A helical minibinder against a LytTR-type domain

The target is an HTH LytTR-type domain-containing protein from Lactobacillales: MVRCRFEMDPQFSVAEPEVIVRADSKNIDIQDLIAYTEQYQNQLSSAKILPVKTNDQLIMLKAEAIILADIQQSTLLIYTVDGIFATSETLVHFAKRVDNINFIQISKHAYINLDHLLSLSDSFSGNMTATLSQNMKTDVSRKYVKSLMQHLGIK

The starting binder has 94 residues: MSALEEVAAEYERLFREAQRELGRYSEEITALLAYLMYLDAEYRRTGDEAVRREAQRVYLAIIALLNSYLRRSKYYHRELARLREEMRRLRRAQ

A model of the two together, with the target as the first chain:
């Protein structure tokens, strides 16, 4: 039986708590427990609210609503279920703020949310094309295919 | 056997089935990707158009397998989510 308790430790902030699993060995069941605990952080990341500054206003995005982020000529276009928003934030900085294992890079200029990935196809250019929610499409660069596969649970 | 126990057993059977089927896709896709990397390197060294054509055929096969993997993964995710929600419902009714 898994027993849980809280111990207050001022060395650890509430944003970065430590979880210790104590058992006589690290078998498959204990590895699954550790993996489940790490998965909790992903669930929190999906519910995360992200303020994004546009030219006109500060908007509040849920991380789960983000479909695609695409940088074009120093303007970051964030495609969501609620609309498209433009901001001057860099792609790398935005992706770090999202901080979600399912929000992955698929080209030099784009990240997608795997929760919104519907299908893959070949494209006229010979690249892989990702079809996303709301019939949005973006190319997956061949250099990123292995990373995409790893995030889909392939090897 | 209670209704809750029956749903939990179905969940476990489906989960194991998903691991086996998705694992088979994963093994095949991984092998093809390794082969594609070899062919891409060989084409860069030689410029041999027969190697390029083989690389293209392998790439298309990978795409087809990835689509099958996605469809099966979504099926399993949907069905497992349904069973998990039913277990929650049955626990609340107790």
């Amino acid at each position: 039986m898994v027993r849980c308790r809280f111990e207050m430790d001022p060395q650890f902030s509430v944003a970065e708590p430590e979880v210790i699993v104590r058992a006589d060995s690290k078998n498959i069941d204990i590895q699954d427990l550790i993996a489940y605990t790490e998965q909790y952080q992903n669930q929190l990341s999906s519910a995360k609210i992200l303020p994004v500054k546009t030219n006109d206003q500060l908007i509040m995005l849920k991380a789960e609503a983000i479909i695609l982020a695409d940088i074009q000529q120093s303007t970051l276009l964030i495609y969501t279920v609620d609309g498209i928003f433009a901001t001057s934030e860099t792609l790398v900085h935005f992706a770090k703020r999202v901080d979600n294992i399912n929000f992955i890079q698929i080209s030099k200029h784009a990240y997608i949310n795997l929760d919104h990935l519907l299908s893959l196809s070949d494209s006229f250019s010979g690249n892989m094309t990702a079809t996303l929610s709301q019939n949005m499409k973006t190319d997956v660069s061949r250099k990123y295919v292995k990373s995409l596969m790893q995030h889909l649970g392939i090897k | 056997m209670s209704a809750l126990e029956e749903v939990a057993a179905e969940y476990e059977r489906l989960f194991r089935e998903a691991q086996r089927e998705l694992g088979r896709y994963s093994e095949e896709i991984t092998a093809l990707l390794a082969y594609l990397m070899y062919l891409d390197a060989e084409y860069r060294r030689t410029g041999d158009e027969a190697v390029r054509r083989e690389a293209q055929r392998v790439y298309l096969a990978i795409i087809a397998l990835l689509n099958s993997y996605l469809r099966r993964s979504k099926y399993y995710h949907r069905e497992l989510a349904r069973l998990r929600e039913e277990m929650r419902r049955l626990r609340r009714a107790q």

The site combines a hydrophobic patch (target Leu117, Leu120, Met128, Met149, Leu152 and Ile154) with accessible backbone and the charged target Arg142. Two binder helices lie across it. All structures and effects on binding described here are computed predictions, not laboratory measurements. Each trial alters the parent, the best design so far; substituted residues are always the binder's, and their contact partners the target's.

The first trial puts isoleucine in place of Leu33, which lies against target Lys146 and Met149; leucine in place of Asp40, which pairs with Arg142; and arginine in place of Lys74, which hydrogen-bonds to the backbone of Leu117 and Leu118. The predicted effect on binding is strongly unfavorable. No reliable pose emerges. Losing the salt bridge may contribute, but the substitutions cannot be separated.

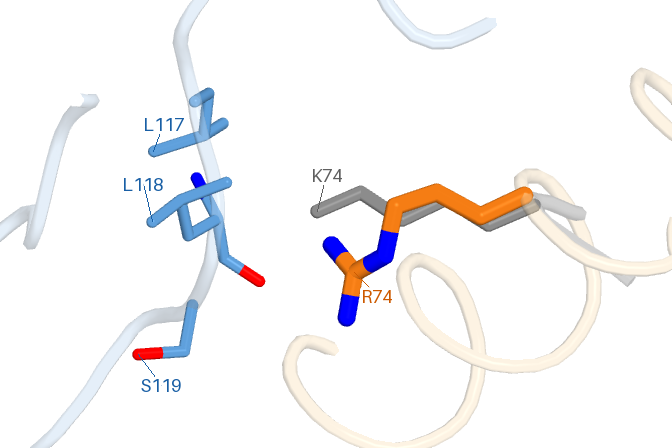
Arginine (orange) in place of Lys74 (gray), beside target Leu117, Leu118 and Ser119 (blue). Here and below, any dashes link polar atoms that lie close in one sampled model; the discussion ignores those that don't recur across predictions.

Next comes tryptophan in place of Tyr69, which touches target Leu152 and Ile154 and hydrogen-bonds to the Leu152 backbone. The variant is predicted to associate far less readily than the parent. The larger ring, lacking a hydroxyl, probably cannot reproduce that fit.

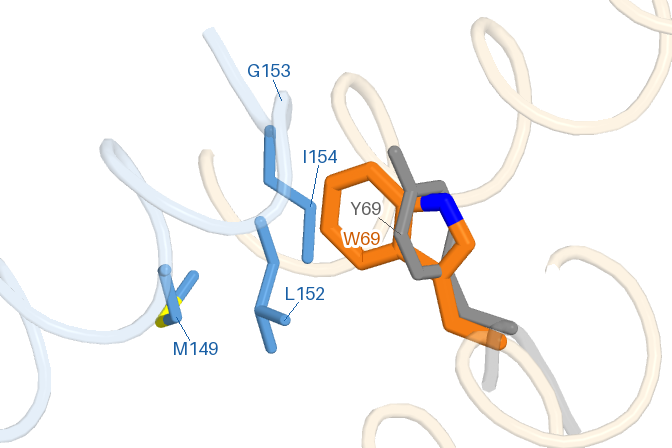
Tryptophan in place of Tyr69, near target Leu152 and Ile154.

The third trial puts glutamate in place of Leu36 and methionine in place of Gln56, both grazing target Arg142, and histidine in place of Leu66, which nestles against Leu120, Met128 and Met149. Together they weaken predicted binding. A polar ring in the hydrophobic patch is a plausible cause.

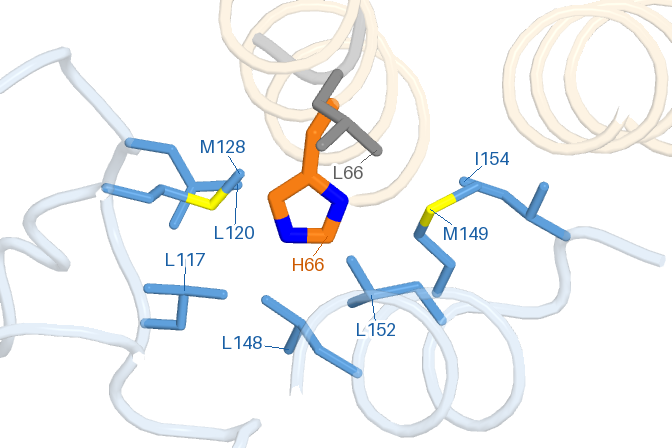
Histidine in place of Leu66, among target Leu120, Met128 and Met149.

The fourth puts valine in place of Ile63, beside target Ser121 and Asp122; arginine in place of Leu70, against Leu117, Leu120 and Leu152; and histidine in place of the backbone-bonding Lys74. Were the binder to adopt these, a large loss of binding would be expected. Burying a charge among leucines may be part of the cost.

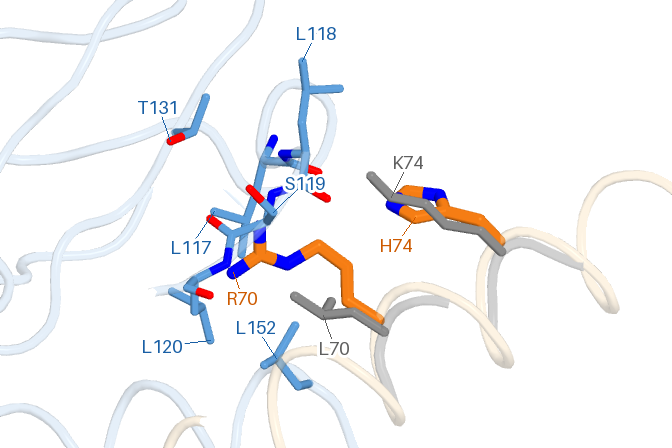
Arginine and histidine in place of Leu70 and Lys74, near target Leu117, Leu120 and Leu152.

Arginine in place of Tyr59, which touches target Asn127 and Arg142 and bonds to the Met128 backbone, comes with tyrosine in place of Asn67, bonded to the Leu120 backbone, and asparagine in place of Lys74. In the prediction, this variant performs far worse than the parent. All three original residues hydrogen-bond to target backbone, and the replacements probably miss that geometry.

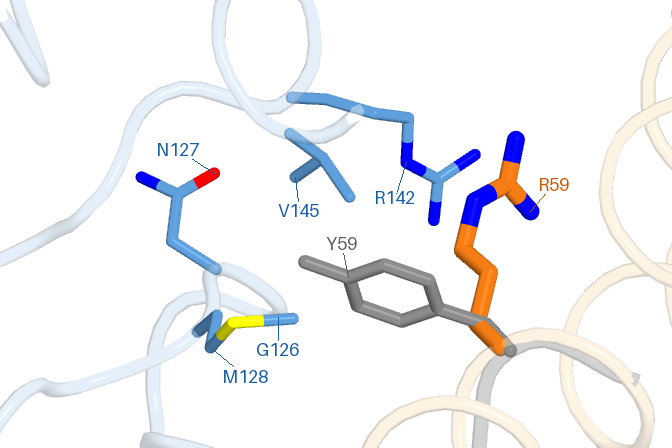
Arginine in place of Tyr59, near target Asn127, Met128 and Arg142.

The sixth trial puts methionine in place of Ser26, which touches target Ile154 and bonds to the Lys155 backbone; glutamate in place of Asp40, the partner of Arg142; and arginine in place of His77, which has no lasting contact. Predicted binding is up, and the variant becomes the parent.

In a shifted pose, Met26 rests on target Met149 and Gln150, Glu40 keeps the salt bridge, and Arg77 hydrogen-bonds to the backbone of His151, Leu152 and Gly153, plausibly capping the end of a target helix. Among other adjustments, binder Phe15 takes over from Ile29 against target Ile154, and binder Leu36 settles onto Arg142. No single substitution can take the credit.

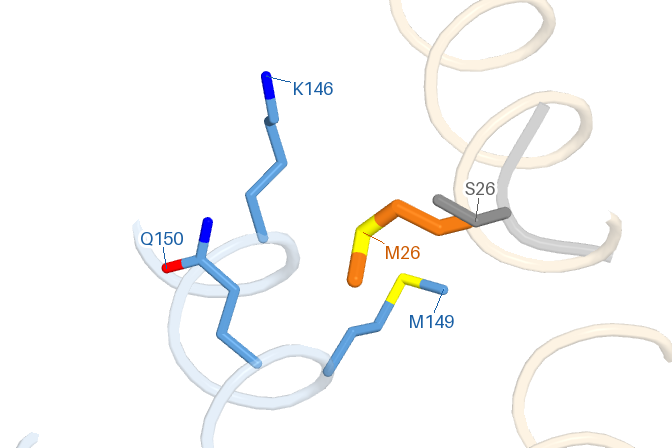
Methionine in place of Ser26, near target Lys146, Met149 and Gln150.

The seventh puts isoleucine in place of that Met26; methionine in place of Leu66, now also touching target Val145; and histidine in place of Arg84, beside Ser13. The computed verdict is strongly unfavorable. Two substitutions preserve hydrophobicity, so shape may matter, though the histidine could also be responsible.

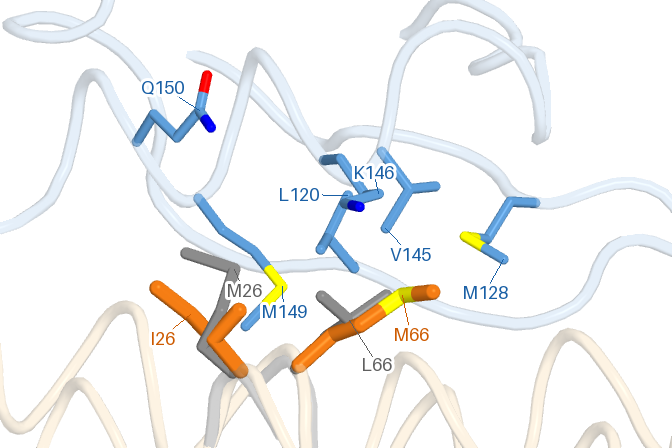
Methionine and isoleucine in place of Leu66 and Met26, near target Leu120, Met149 and Gln150.

Valine in place of Phe15, which covers target Ile154 and Lys155, accompanies arginine in place of Ile63, against Ser121, Asp122 and Met128, and tyrosine in place of Arg91, which brushes Gln11. The variant is expected to associate much less readily than the parent. Lost aromatic packing and crowding at position 63 are both possible causes.

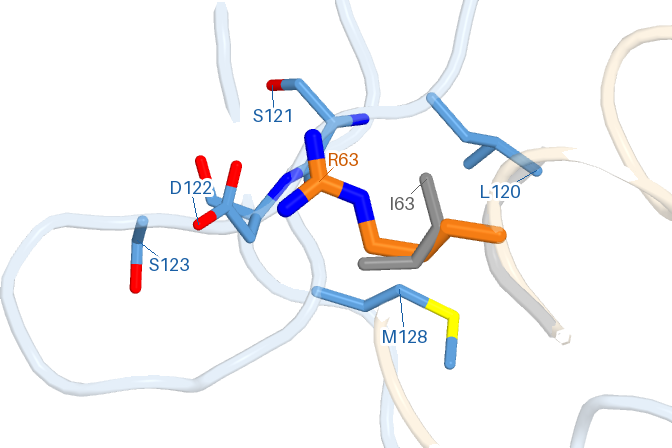
Arginine in place of Ile63, near target Ser121, Asp122 and Met128.

Glutamine in place of Ile63, against the same three target residues, is then tried alone. It greatly weakens modelled binding. This stretch of target strand apparently prefers a compact nonpolar partner, despite its serine and aspartate.

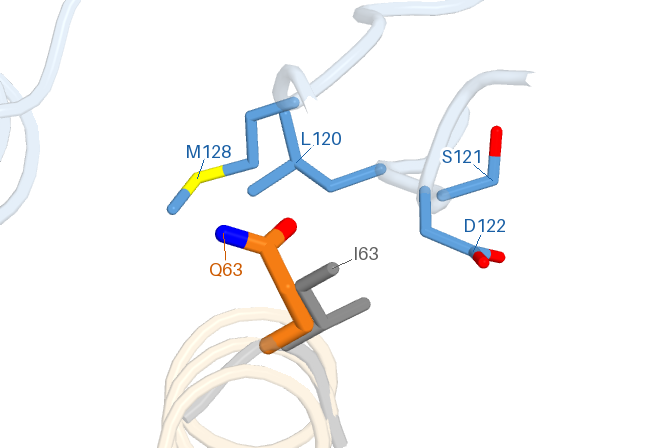
Glutamine in place of Ile63, near target Ser121, Asp122 and Met128.

Asparagine in place of Ile63 follows, with aspartate in place of Glu40, paired with target Arg142, and histidine in place of Arg88, which bonds to Ser13 and pairs with Glu16. Adopting these would bring a large predicted loss of binding. Polarity at position 63 is again a suspect, although two salt bridges are also at stake.

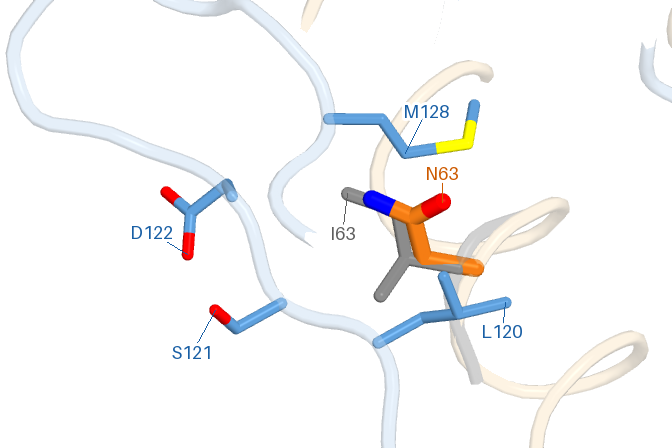
Asparagine in place of Ile63, near target Ser121, Asp122 and Met128.

The eleventh trial puts aspartate in place of Leu36, against target Arg142; methionine in place of Leu70, against Leu117 and Leu152; and phenylalanine in place of Arg77, bonded to the backbone from His151 to Gly153. As modelled, the variant performs far worse than the parent. Phenylalanine cannot donate those hydrogen bonds, which may explain part of the loss.

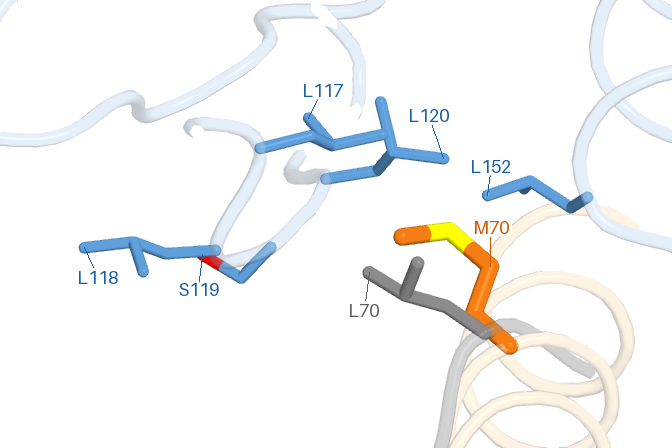
Methionine in place of Leu70, near target Leu117, Leu120 and Leu152.

Next is methionine in place of Tyr69, which now lies on target Met149 and Leu152 and bonds to the Met149 backbone. Predicted binding is sharply down. A flexible thioether presumably makes up for neither the ring nor the hydroxyl.

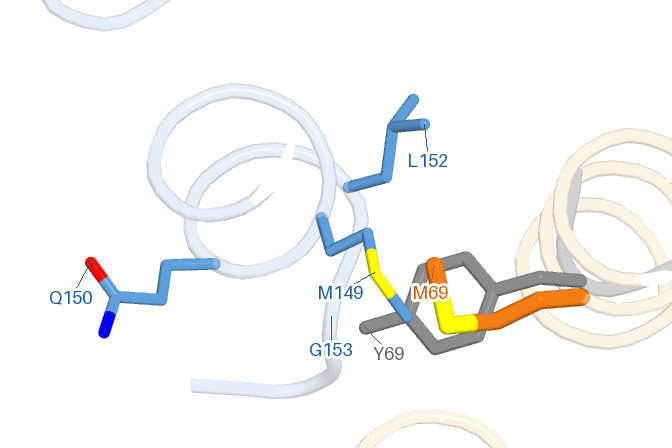
Methionine in place of Tyr69, near target Met149 and Leu152.

Threonine in place of Arg91 alters a residue that only skims target Gln11. The computed effect is strongly unfavorable. So slight a contact does not explain the result.

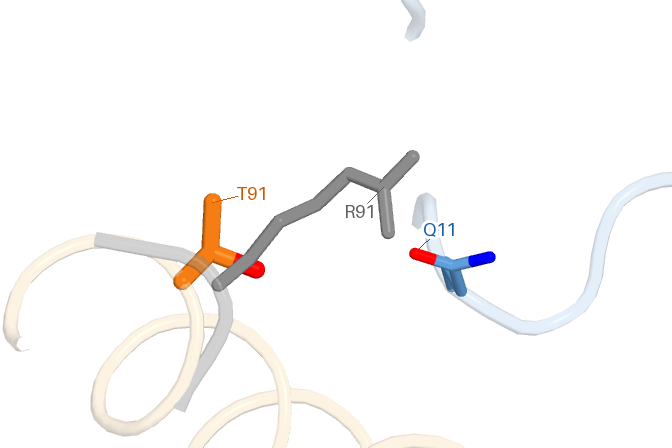
Threonine in place of Arg91, near target Gln11.

Isoleucine in place of Leu66 reshapes the side chain facing target Leu120, Met128, Val145 and Met149. The variant is predicted to associate far less readily than the parent. Branching nearer the backbone probably fits this hollow poorly.

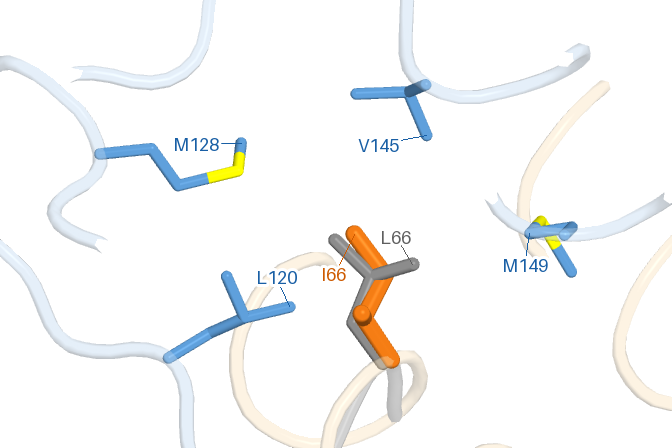
Isoleucine in place of Leu66, among target Leu120, Met128, Val145 and Met149.

Isoleucine in place of Leu70 makes the same exchange opposite target Leu117 and Leu152. It greatly improves predicted binding and is carried forward. Ile70 keeps Leu117 and trades Leu152 for Leu120. Its branching may seat it better against the strand, though this modest change hardly explains so large a gain.

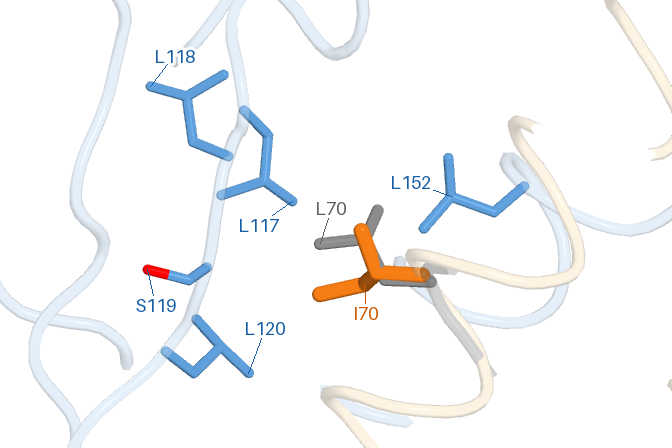
Isoleucine in place of Leu70, near target Leu117, Leu120 and Leu152.

On this parent, methionine is again put in place of Tyr69, which touches target Met149 and Leu152 and bonds to the backbone of Met149 and Gly153. Were the binder to take it on, the expected result would be a large loss of binding. The repeat suggests that tyrosine matters with either leucine or isoleucine beside it.

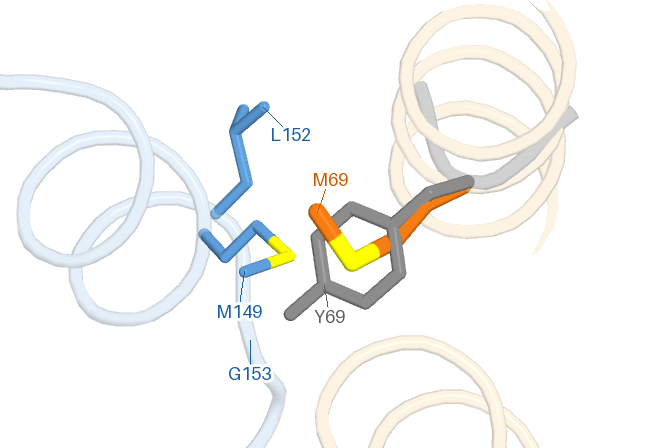
Methionine in place of Tyr69, near target Met149, Leu152 and Gly153.

The best design overall carries Met26, Glu40, Ile70 and Arg77, has a confidently modelled interface, and is predicted to bind far better than the start: MSALEEVAAEYERLFREAQRELGRYMEEITALLAYLMYLEAEYRRTGDEAVRREAQRVYLAIIALLNSYIRRSKYYRRELARLREEMRRLRRAQ

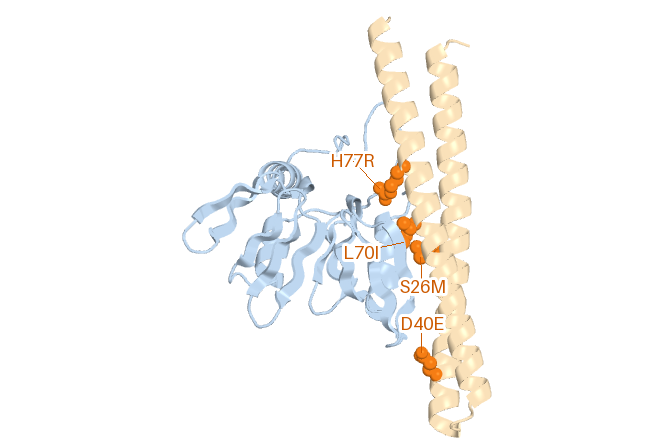
The final complex, with the target pale blue, the binder pale orange and the substituted side chains as orange spheres.

The predictions favor closely fitted nonpolar side chains at the center of the binder's interface: isoleucine at 63, leucine at 66 and isoleucine at 70. Around them, binder Tyr59, Asn67, Tyr69, Lys74 and Arg77 hydrogen-bond to target backbone, Met26 covers target Met149, and an acid at 40 meets target Arg142. Of these surrounding residues, only Tyr69 is tested alone.

The predictions disfavor polar residues at binder position 63, isoleucine at 66, tryptophan or methionine at 69 and, for unclear reasons, threonine at 91. None of the rejected variants yields a reliable pose, so the explanations remain inferences. Hydrophobicity alone appears insufficient for this target, which favors a particular side-chain shape at each central position.